# Fitting a helical minibinder to Nosema sorting nexin-3

A phenylalanine offers its aromatic ring from a strand of sorting nexin-3 from Nosema, the target of this tutorial. Around it lie strands and loops of mixed hydrophobic and polar character, and a helix bearing an aspartate and an arginine.

The target sequence, possibly one domain of the protein, is: MNILLETSISKTFCKNNKYTLYEIVCITNLPTKKNCFFKVHKRYSDFYVLHGKIKMHLKNLPPFPKKKYFKMDYSTITERMIMFDGYLRYLCHMVISNNITDECKALITSFLNIDSISLDK

The starting binder, 68 residues long, is: MERVNAKGMTDEEMDEIIEEELAEARRLGIGAFSDIARRNSKRYPDGDEFLERLFAALIKEMEEMEKQ

Folding the sequences together gives this model.
């Protein structure tokens, strides 16, 4: 059986006029997830923490957007949405191709609210 | 009796759209599920229930195709 794990980011929300939440649409057939279609909401700092952990395990990651210390504008939000979309698509590809460590796989699936993937016995 | 979900689609309309997607998948293979989600979310706003039904059907179809 082929493993399916795909994500898409096409929508954002402004939380309390303070930061942007990115809506991650997730589609999966992983047995540790009850619903095949679900949504996860993450902010820039959540992605930043994930990136810091992942880059210890993977080389050649897609571009990651820089921190900004000043007011966010719509062009920055749009750019980040596109970059996070590509970033997560790459990570999901690495998960389903099984070319990464179980630890790295767990970091990615945990970020998406999916229980740890165990190899079939 | 016609039943309409919160998005204005009847069960029959949803079934027809789902069957069209399944037929295309059988002919061409299933493309990126995220692309399917994006085009159907644009066409059917607030259609999360429909999308869940659609993806459950597409995943079942994918699994059946793999058995062959």
């Amino acid at each position: 059986m082929n493993i399916l794990l795909e994500t898409s980011i096409s929508k954002t929300f402004c939380k309390n006029n303070k930061y942007t939440l990115y809506e991650i649409v997730c589609i999966t057939n992983l047995p540790t997830k009850k619903n095949c279609f679900f949504k996860v909401h993450k902010r820039y700092s959540d992605f930043y923490v994930l990136h810091g952990k992942i880059k210890m395990h993977l080389k050649n990651l897609p571009p990651f957007p820089k921190k900004k210390y000043f007011k966010m504008d719509y062009s920055t939000i749009t750019e980040r949405m596109i970059m996070f979309d590509g970033y997560l698509r790459y990570l999901c590809h690495m998960v389903i191709s099984n070319n990464i460590t179980d630890e790295c796989k767990a970091l990615i699936t945990s970020f998406l609210n999916i229980d740890s993937i165990s190899l079939d016995k | 009796m016609e039943r309409v979900n919160a998005k204005g689609m009847t069960d029959e309309e949803m079934d027809e759209i789902i069957e069209e997607e399944l037929a295309e998948a059988r002919r061409l293979g299933i493309g990126a599920f995220s692309d399917i989600a994006r085009r159907n979310s644009k066409r059917y706003p607030d259609g999360d229930e429909f999308l869940e039904r659609l993806f459950a059907a597409l995943i079942k179809e994918m699994e059946e195709m793999e058995k062959q």

All structures and binding effects here are computed, and none has been tested by experiment. Each design mutates the best one so far, called the parent.

At the start, the binder's helix 2 meets target Glu6 and Arg89. Its helix 3 runs from target Lys39 and Phe37, past Ile27 and Leu4, to the target's N terminus.

## Helices 2 and 3 against the target's strands

What does Glu52Leu, in the binder's helix 3, do? It is predicted to impair binding. The glutamate only grazes target Asn35, Cys36 and Phe37, and with leucine the binder has no reliable placement. A nearby aromatic ring may seem to invite a greasy partner, but this position is probably at the rim, where a charged side chain can stay in water.

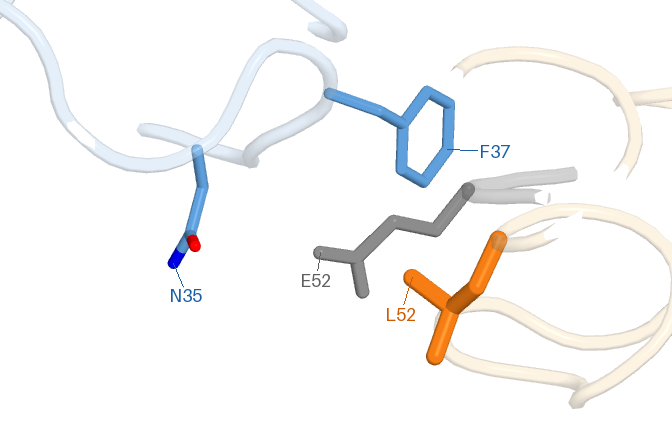
Glu52Leu near target Asn35 and Phe37, overlaid on the parent's pose, with the old side chain gray, the new one orange and target residues blue. The close-ups each come from a single predicted structure, whose polar contacts are dashed; the text goes by what most predictions agree on, which may be fewer bonds.

How does Phe33Trp/Ser34Phe fare in helix 2? This design is inferior by the score. In the parent, binder Phe33 rests on target Leu4, Glu6 and Ile27, while binder Ser34 hydrogen-bonds to Glu6 and Arg89. The mutant's position on the target is uncertain. Two larger side chains may crowd the surface, and the serine hydroxyl is gone, but their effects cannot be separated.

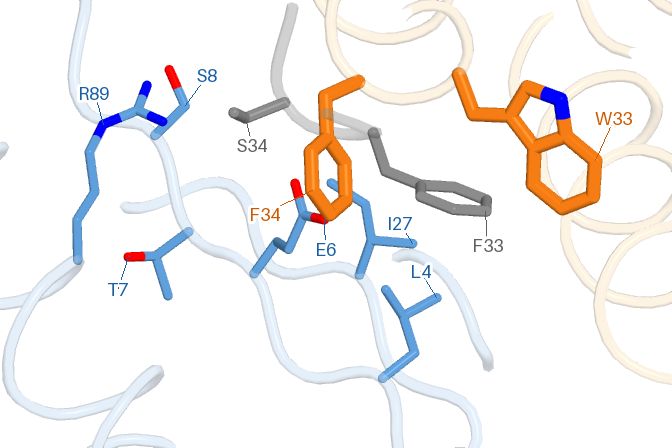
Phe33Trp/Ser34Phe on the parent's pose, near target Leu4, Glu6, Ile27 and Arg89.

What about the smaller, branched side chain of Glu52Val? Binding is predicted to be greatly impaired. The glutamate's light touch near target Phe37 again gives way to an uncertain complex. So faint a contact cannot explain the loss, though valine's poor fit to helices may add to the cost of removing the charge.

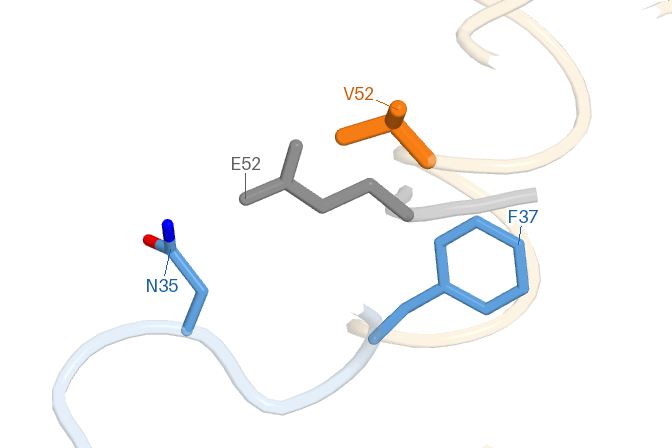
Glu52Val on the parent's pose, beside target Asn35 and Phe37.

What follows from Asp48Lys/Phe55His/Glu66Lys, spread along helix 3? The result is far inferior by the score, with no dependable binding arrangement. Binder Asp48 had formed a salt bridge with target Lys39, Phe55 had covered target Ile27 and Phe37, and Glu66 had hydrogen-bonded to target Asn2. Placing lysine opposite lysine, or a polar ring on a hydrophobic patch, could each be costly.

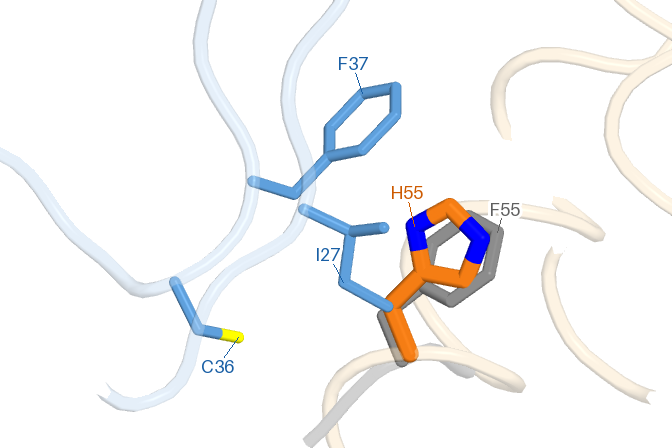
Phe55His with target Ile27, Cys36 and Phe37.

## The binder's flanking positions

What comes of Ile30Leu in helix 2? It is predicted to improve binding, and this design becomes the parent. Isoleucine has no lasting target contact, and leucine only brushes target Asn2, yet the whole binder shifts. Binder Phe33 gives up its packing on Leu4 and Ile27 and its backbone bond to Glu6. In exchange, binder Arg3 and Arg38 hydrogen-bond to the backbone of target Ser10 and Thr7, respectively, and binder Asp35 pairs with target Arg89. The gain probably comes from this reseating more than from the leucine's own contact.

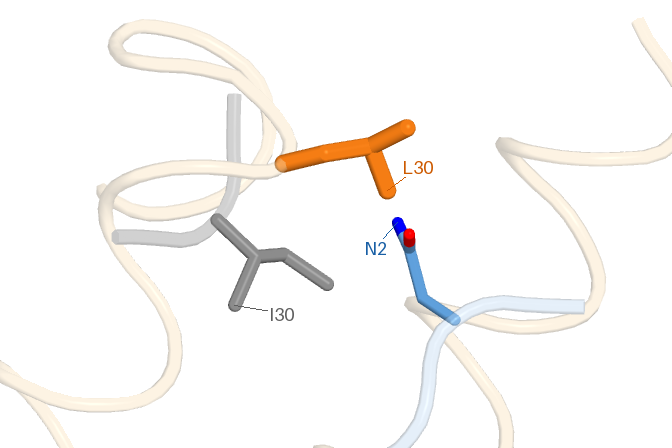
Ile30Leu near target Asn2, with the parent overlaid on the new pose.

Where does Glu21Ile/Pro45Ala/Glu63Lys lead? It is superior by the score, and all three mutations carry forward. Position 21, in helix 1, has no steady target contact before or after. In the loop, Pro45 lay against target Lys11, whereas alanine lightly touches Ser10 and Lys11. Position 63, in helix 3, loses a faint contact with target Met1. These small changes do not explain the gain or show which mutation supplies it.

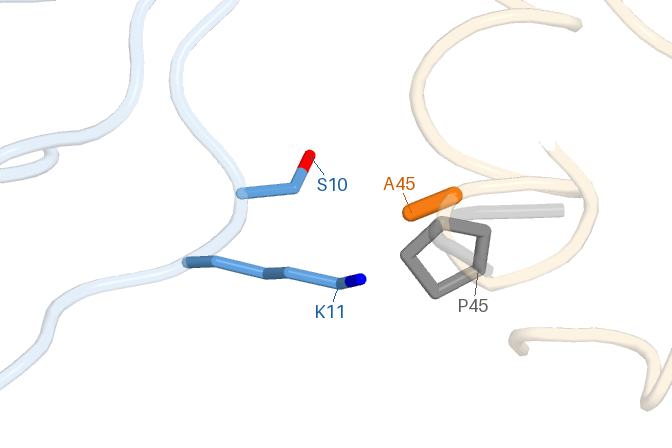
Pro45Ala beside target Ser10 and Lys11.

## The polar patch and the length of helix 3

What happens when both arginines change in Arg3Lys/Arg38Asn? The design is predicted to impair binding severely. In the parent, binder Arg3 bonds to the backbone of target Ser10. Binder Arg38 bonds to the backbone of Thr7 and forms a salt bridge with Asp85, although it also sits near the like-charged Arg89. The mutant finds no convincing pose, perhaps because lysine offers fewer hydrogen-bond donors and asparagine has less reach.

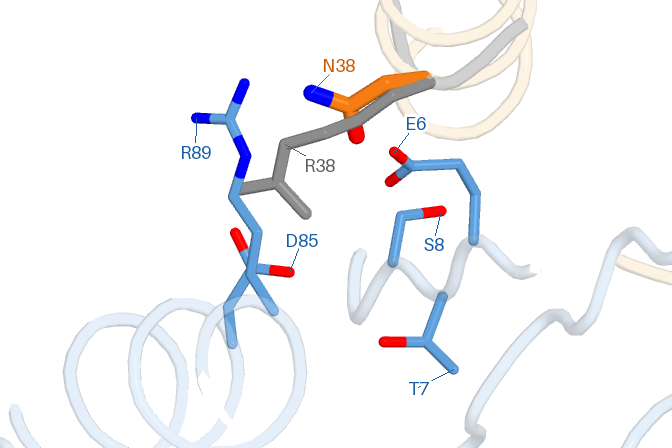
Arg38Asn on the parent's pose, among target Glu6, Thr7, Ser8, Asp85 and Arg89.

How does helix 3 take Leu51Ile/Glu52Val/Glu66Tyr? By the score it is far inferior, and its placement is unresolved. Binder Leu51 had leaned on target Phe37, with Glu52 just touching that ring. Binder Glu66 had lain against Met1 and bonded to both the backbone and side chain of Asn2. Glu52Val was already harmful alone in the starting design, so this says little about the other two mutations.

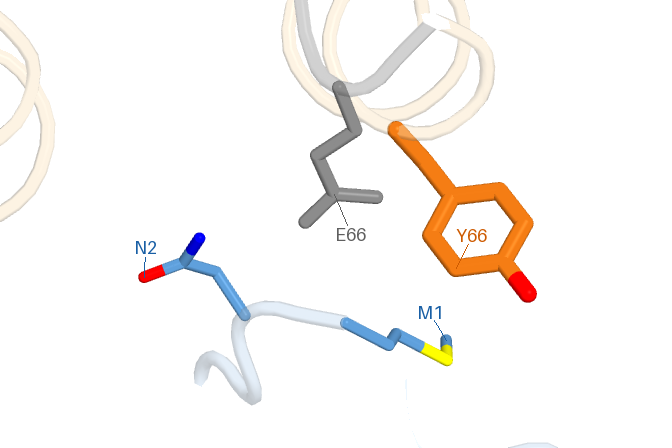
Glu66Tyr on the parent's pose, near target Met1 and Asn2.

What is the effect of Arg3Thr/Arg38Glu/Glu52Ala? A large impairment of binding is predicted, and the model settles on no clear complex. Both arginines that bonded to the target backbone are removed, as is the glutamate beside target Phe37. Glutamate at 38 might attract target Arg89, but it would also face Asp85, plausibly turning a salt bridge into a repulsion.

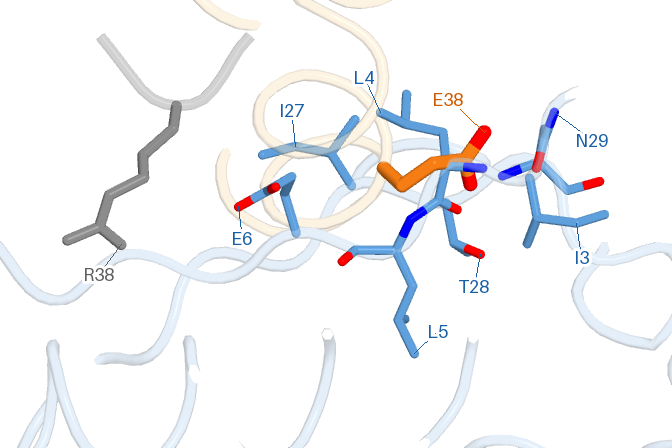
Arg38Glu overlaid on the parent's pose, with target residues including Leu4, Glu6 and Ile27.

And the two tyrosines of Arg3Tyr/Asp48Tyr? This design is far inferior by the score. Binder Tyr3 makes no lasting contact where arginine held target Ser10. Binder Tyr48 still lies against target Phe37 and Lys39, but cannot form the aspartate's salt bridge. Elsewhere, binder Asp35 loses its pairing with Arg89, and Glu66 leaves Met1. Aromatic packing seems a poor substitute for these polar links.

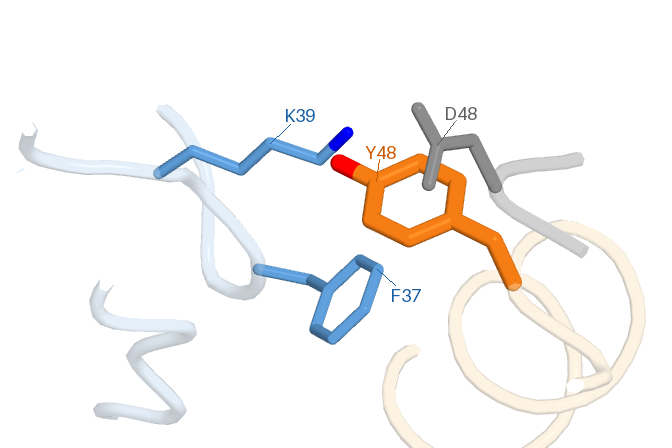
Asp48Tyr beside target Phe37 and Lys39.

What does Arg38Trp/Phe55Met bring? It is predicted to impair binding greatly. Binder Trp38 hydrogen-bonds to target Glu6 and spreads over Thr7, Ser8, Val25 and Ile27, giving up the arginine's link to Asp85. Met55 touches Ile27 and Phe37, as phenylalanine did. The binder also loses the Arg3 bond to Ser10, the Ser34 packing on Glu6 and the Asp35 bridge to Arg89. The large ring's new contacts apparently fail to offset the combined losses.

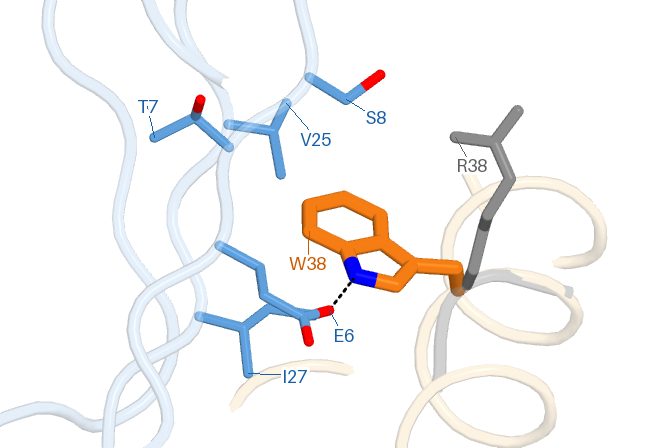
Arg38Trp with target Glu6, Thr7, Ser8, Val25 and Ile27, with the parent overlaid on the new pose.

## Around target Ser8 and Phe37

What does Ser41Glu do by itself in helix 2? Predicted binding is sharply impaired. Binder Ser41 hydrogen-bonds to target Ser8, and with glutamate no trustworthy pose remains. A short link between two serines probably leaves little room for a long, charged side chain.

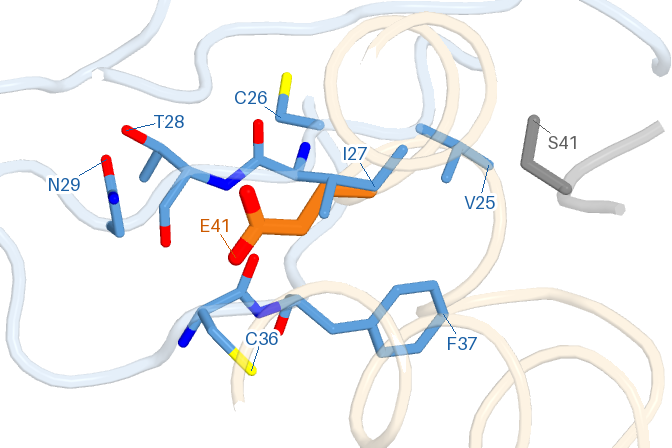
Ser41Glu overlaid on the parent's pose, with target residues including Val25, Ile27 and Phe37.

How about Ser41Ala/Phe55Trp, which trims one side chain and enlarges another? It comes out far inferior by the score, with its docking in doubt. Alanine lacks the hydroxyl that bonded to target Ser8, and tryptophan may be too broad for the phenylalanine's place on Ile27 and Phe37. The result fits a need for serine at 41, though either mutation could be responsible.

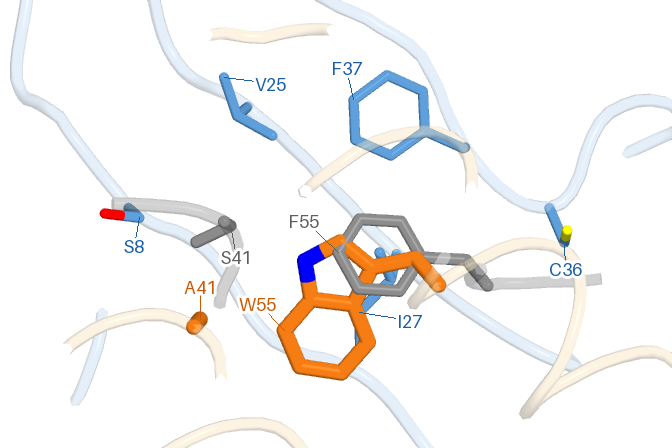
Ser41Ala/Phe55Trp with target Ser8, Val25, Ile27, Cys36 and Phe37.

What becomes of Lys42Ile/Asp48Arg/Ala56Tyr? This design is predicted to impair binding heavily, and it has no well-defined pose. Two salt bridges are removed together: binder Lys42 to target Asp85, and binder Asp48 to target Lys39. Arginine at 48 would instead face a like charge, while tyrosine adds bulk where Ala56 only skimmed target Cys36.

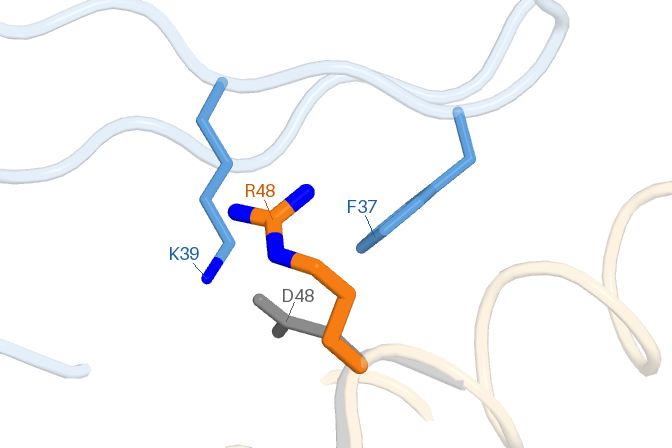
Asp48Arg on the parent's pose, near target Phe37 and Lys39.

How does the neighboring pair Leu51Ile/Glu52Met perform? The score places it as far inferior. Both original side chains meet target Phe37, the leucine closely and the glutamate lightly, and the mutant cannot be placed with confidence. Isoleucine's branching may spoil the leucine's fit, but replacing Glu52 has been costly alone, so the cause remains open.

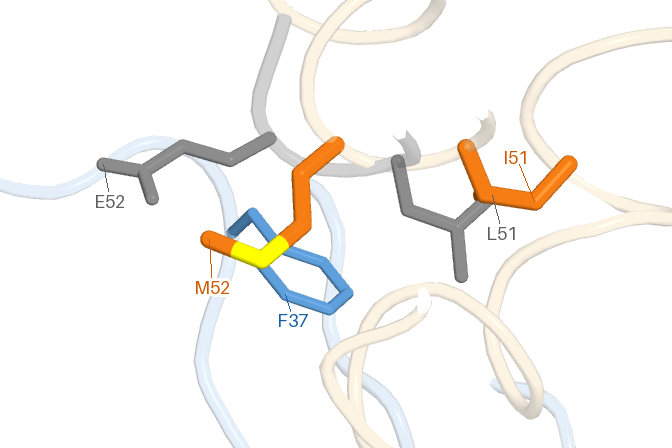
Leu51Ile/Glu52Met on the parent's pose, beside target Phe37.

What results from Arg38Tyr/Gly47Asn? The pair is predicted to improve binding and becomes the parent. Binder Tyr38 lies against target Ser8, Asp85 and Arg89 and hydrogen-bonds to Asp85. It thus keeps the arginine's acidic partner without putting a positive charge beside Arg89, which may explain the gain. Binder Lys42 adds a bond to the backbone of Ile9, while binder Asp46 loses a salt bridge with Lys11. Loop position 47 has no steady target contact either way, but Asn47 could act through loop shape, so tyrosine cannot take sole credit.

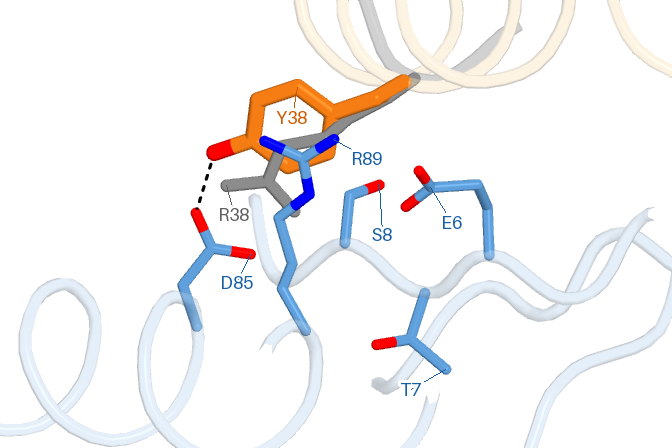
Arg38Tyr among target Glu6, Thr7, Ser8, Asp85 and Arg89.

What does Leu51Arg/Glu52Ile/Met62Trp do along helix 3? It is far inferior by the score. All three positions keep their partners: target Phe37 for 51 and 52, and Asn2 and Leu4 for 62. However, binder Arg51 brings a positive charge near target Lys39, a possible source of repulsion. Binder Tyr38 gains contact with Glu6, but Ser34 no longer rests on that residue, and Ile59 slips off Leu4.

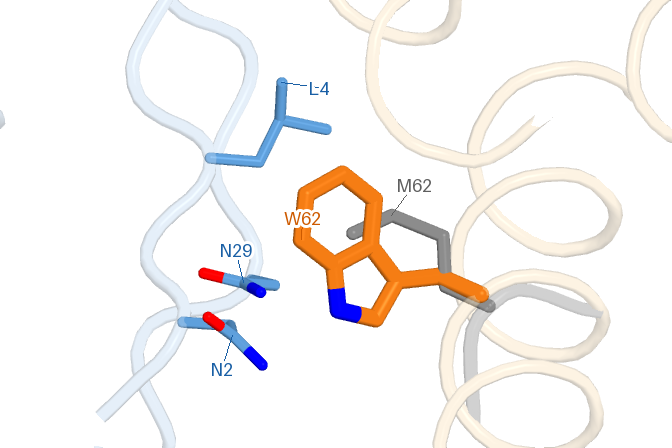
Met62Trp with target Asn2, Leu4 and Asn29.

How does Tyr38Gln/Ile59Leu compare with the parent? A large impairment of binding is predicted. Binder Gln38 bonds to target Glu6 and the backbone of Thr7 and still touches Arg89, but no longer engages Asp85. Leu59 keeps the isoleucine's partners, Leu4, Asn29 and Cys36. Elsewhere, binder Lys42 loses its bond to Ile9, Asp48 comes off Phe37, and Met62 comes off Leu4. Losing Asp85 is a plausible cause, though the leucine may contribute.

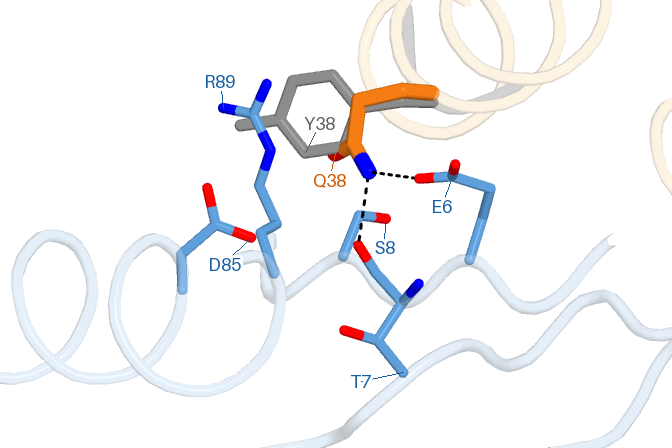
Tyr38Gln among target Glu6, Thr7, Ser8, Asp85 and Arg89.

## The whole interface

The best design carries Glu21Ile/Ile30Leu/Arg38Tyr/Pro45Ala/Gly47Asn/Glu63Lys. It is far superior to the start by the score, and its interface is modeled with confidence.

Its sequence is: MERVNAKGMTDEEMDEIIEEILAEARRLGLGAFSDIAYRNSKRYADNDEFLERLFAALIKEMKEMEKQ

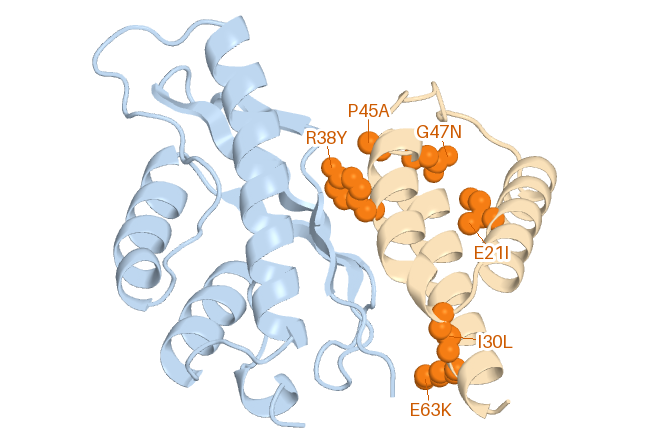
The final complex, with the target pale blue, the binder pale orange and side chains that differ from the start as orange spheres.

The predictions favor a binder with a hydrophobic stripe on helix 3: Leu51 and Phe55 over target Phe37 and Ile27, then Ile59 and Met62 toward target Leu4. Acidic side chains border it, with Asp48 at target Lys39, Glu52 at the rim and Glu66 at target Asn2. On helix 2, they favor leucine at 30 and small hydroxyl side chains at 34 and 41, facing target Glu6 and Ser8. Lys42 and Tyr38 both engage target Asp85, with the neutral tyrosine also lying against Arg89. From the loops, Arg3 and the backbone of Ala45 hold target Ser10 and Lys11.

The predictions argue against hydrophobic replacements for Glu52, a long acidic side chain at 41, positive charges near target Lys39, and residues at 38 that let go of Asp85. They also give no support to enlarging the stripe's side chains. The evidence is firmest for positions 30, 41 and 52, which were changed alone; the rest is inferred from combined mutations and modeled contacts.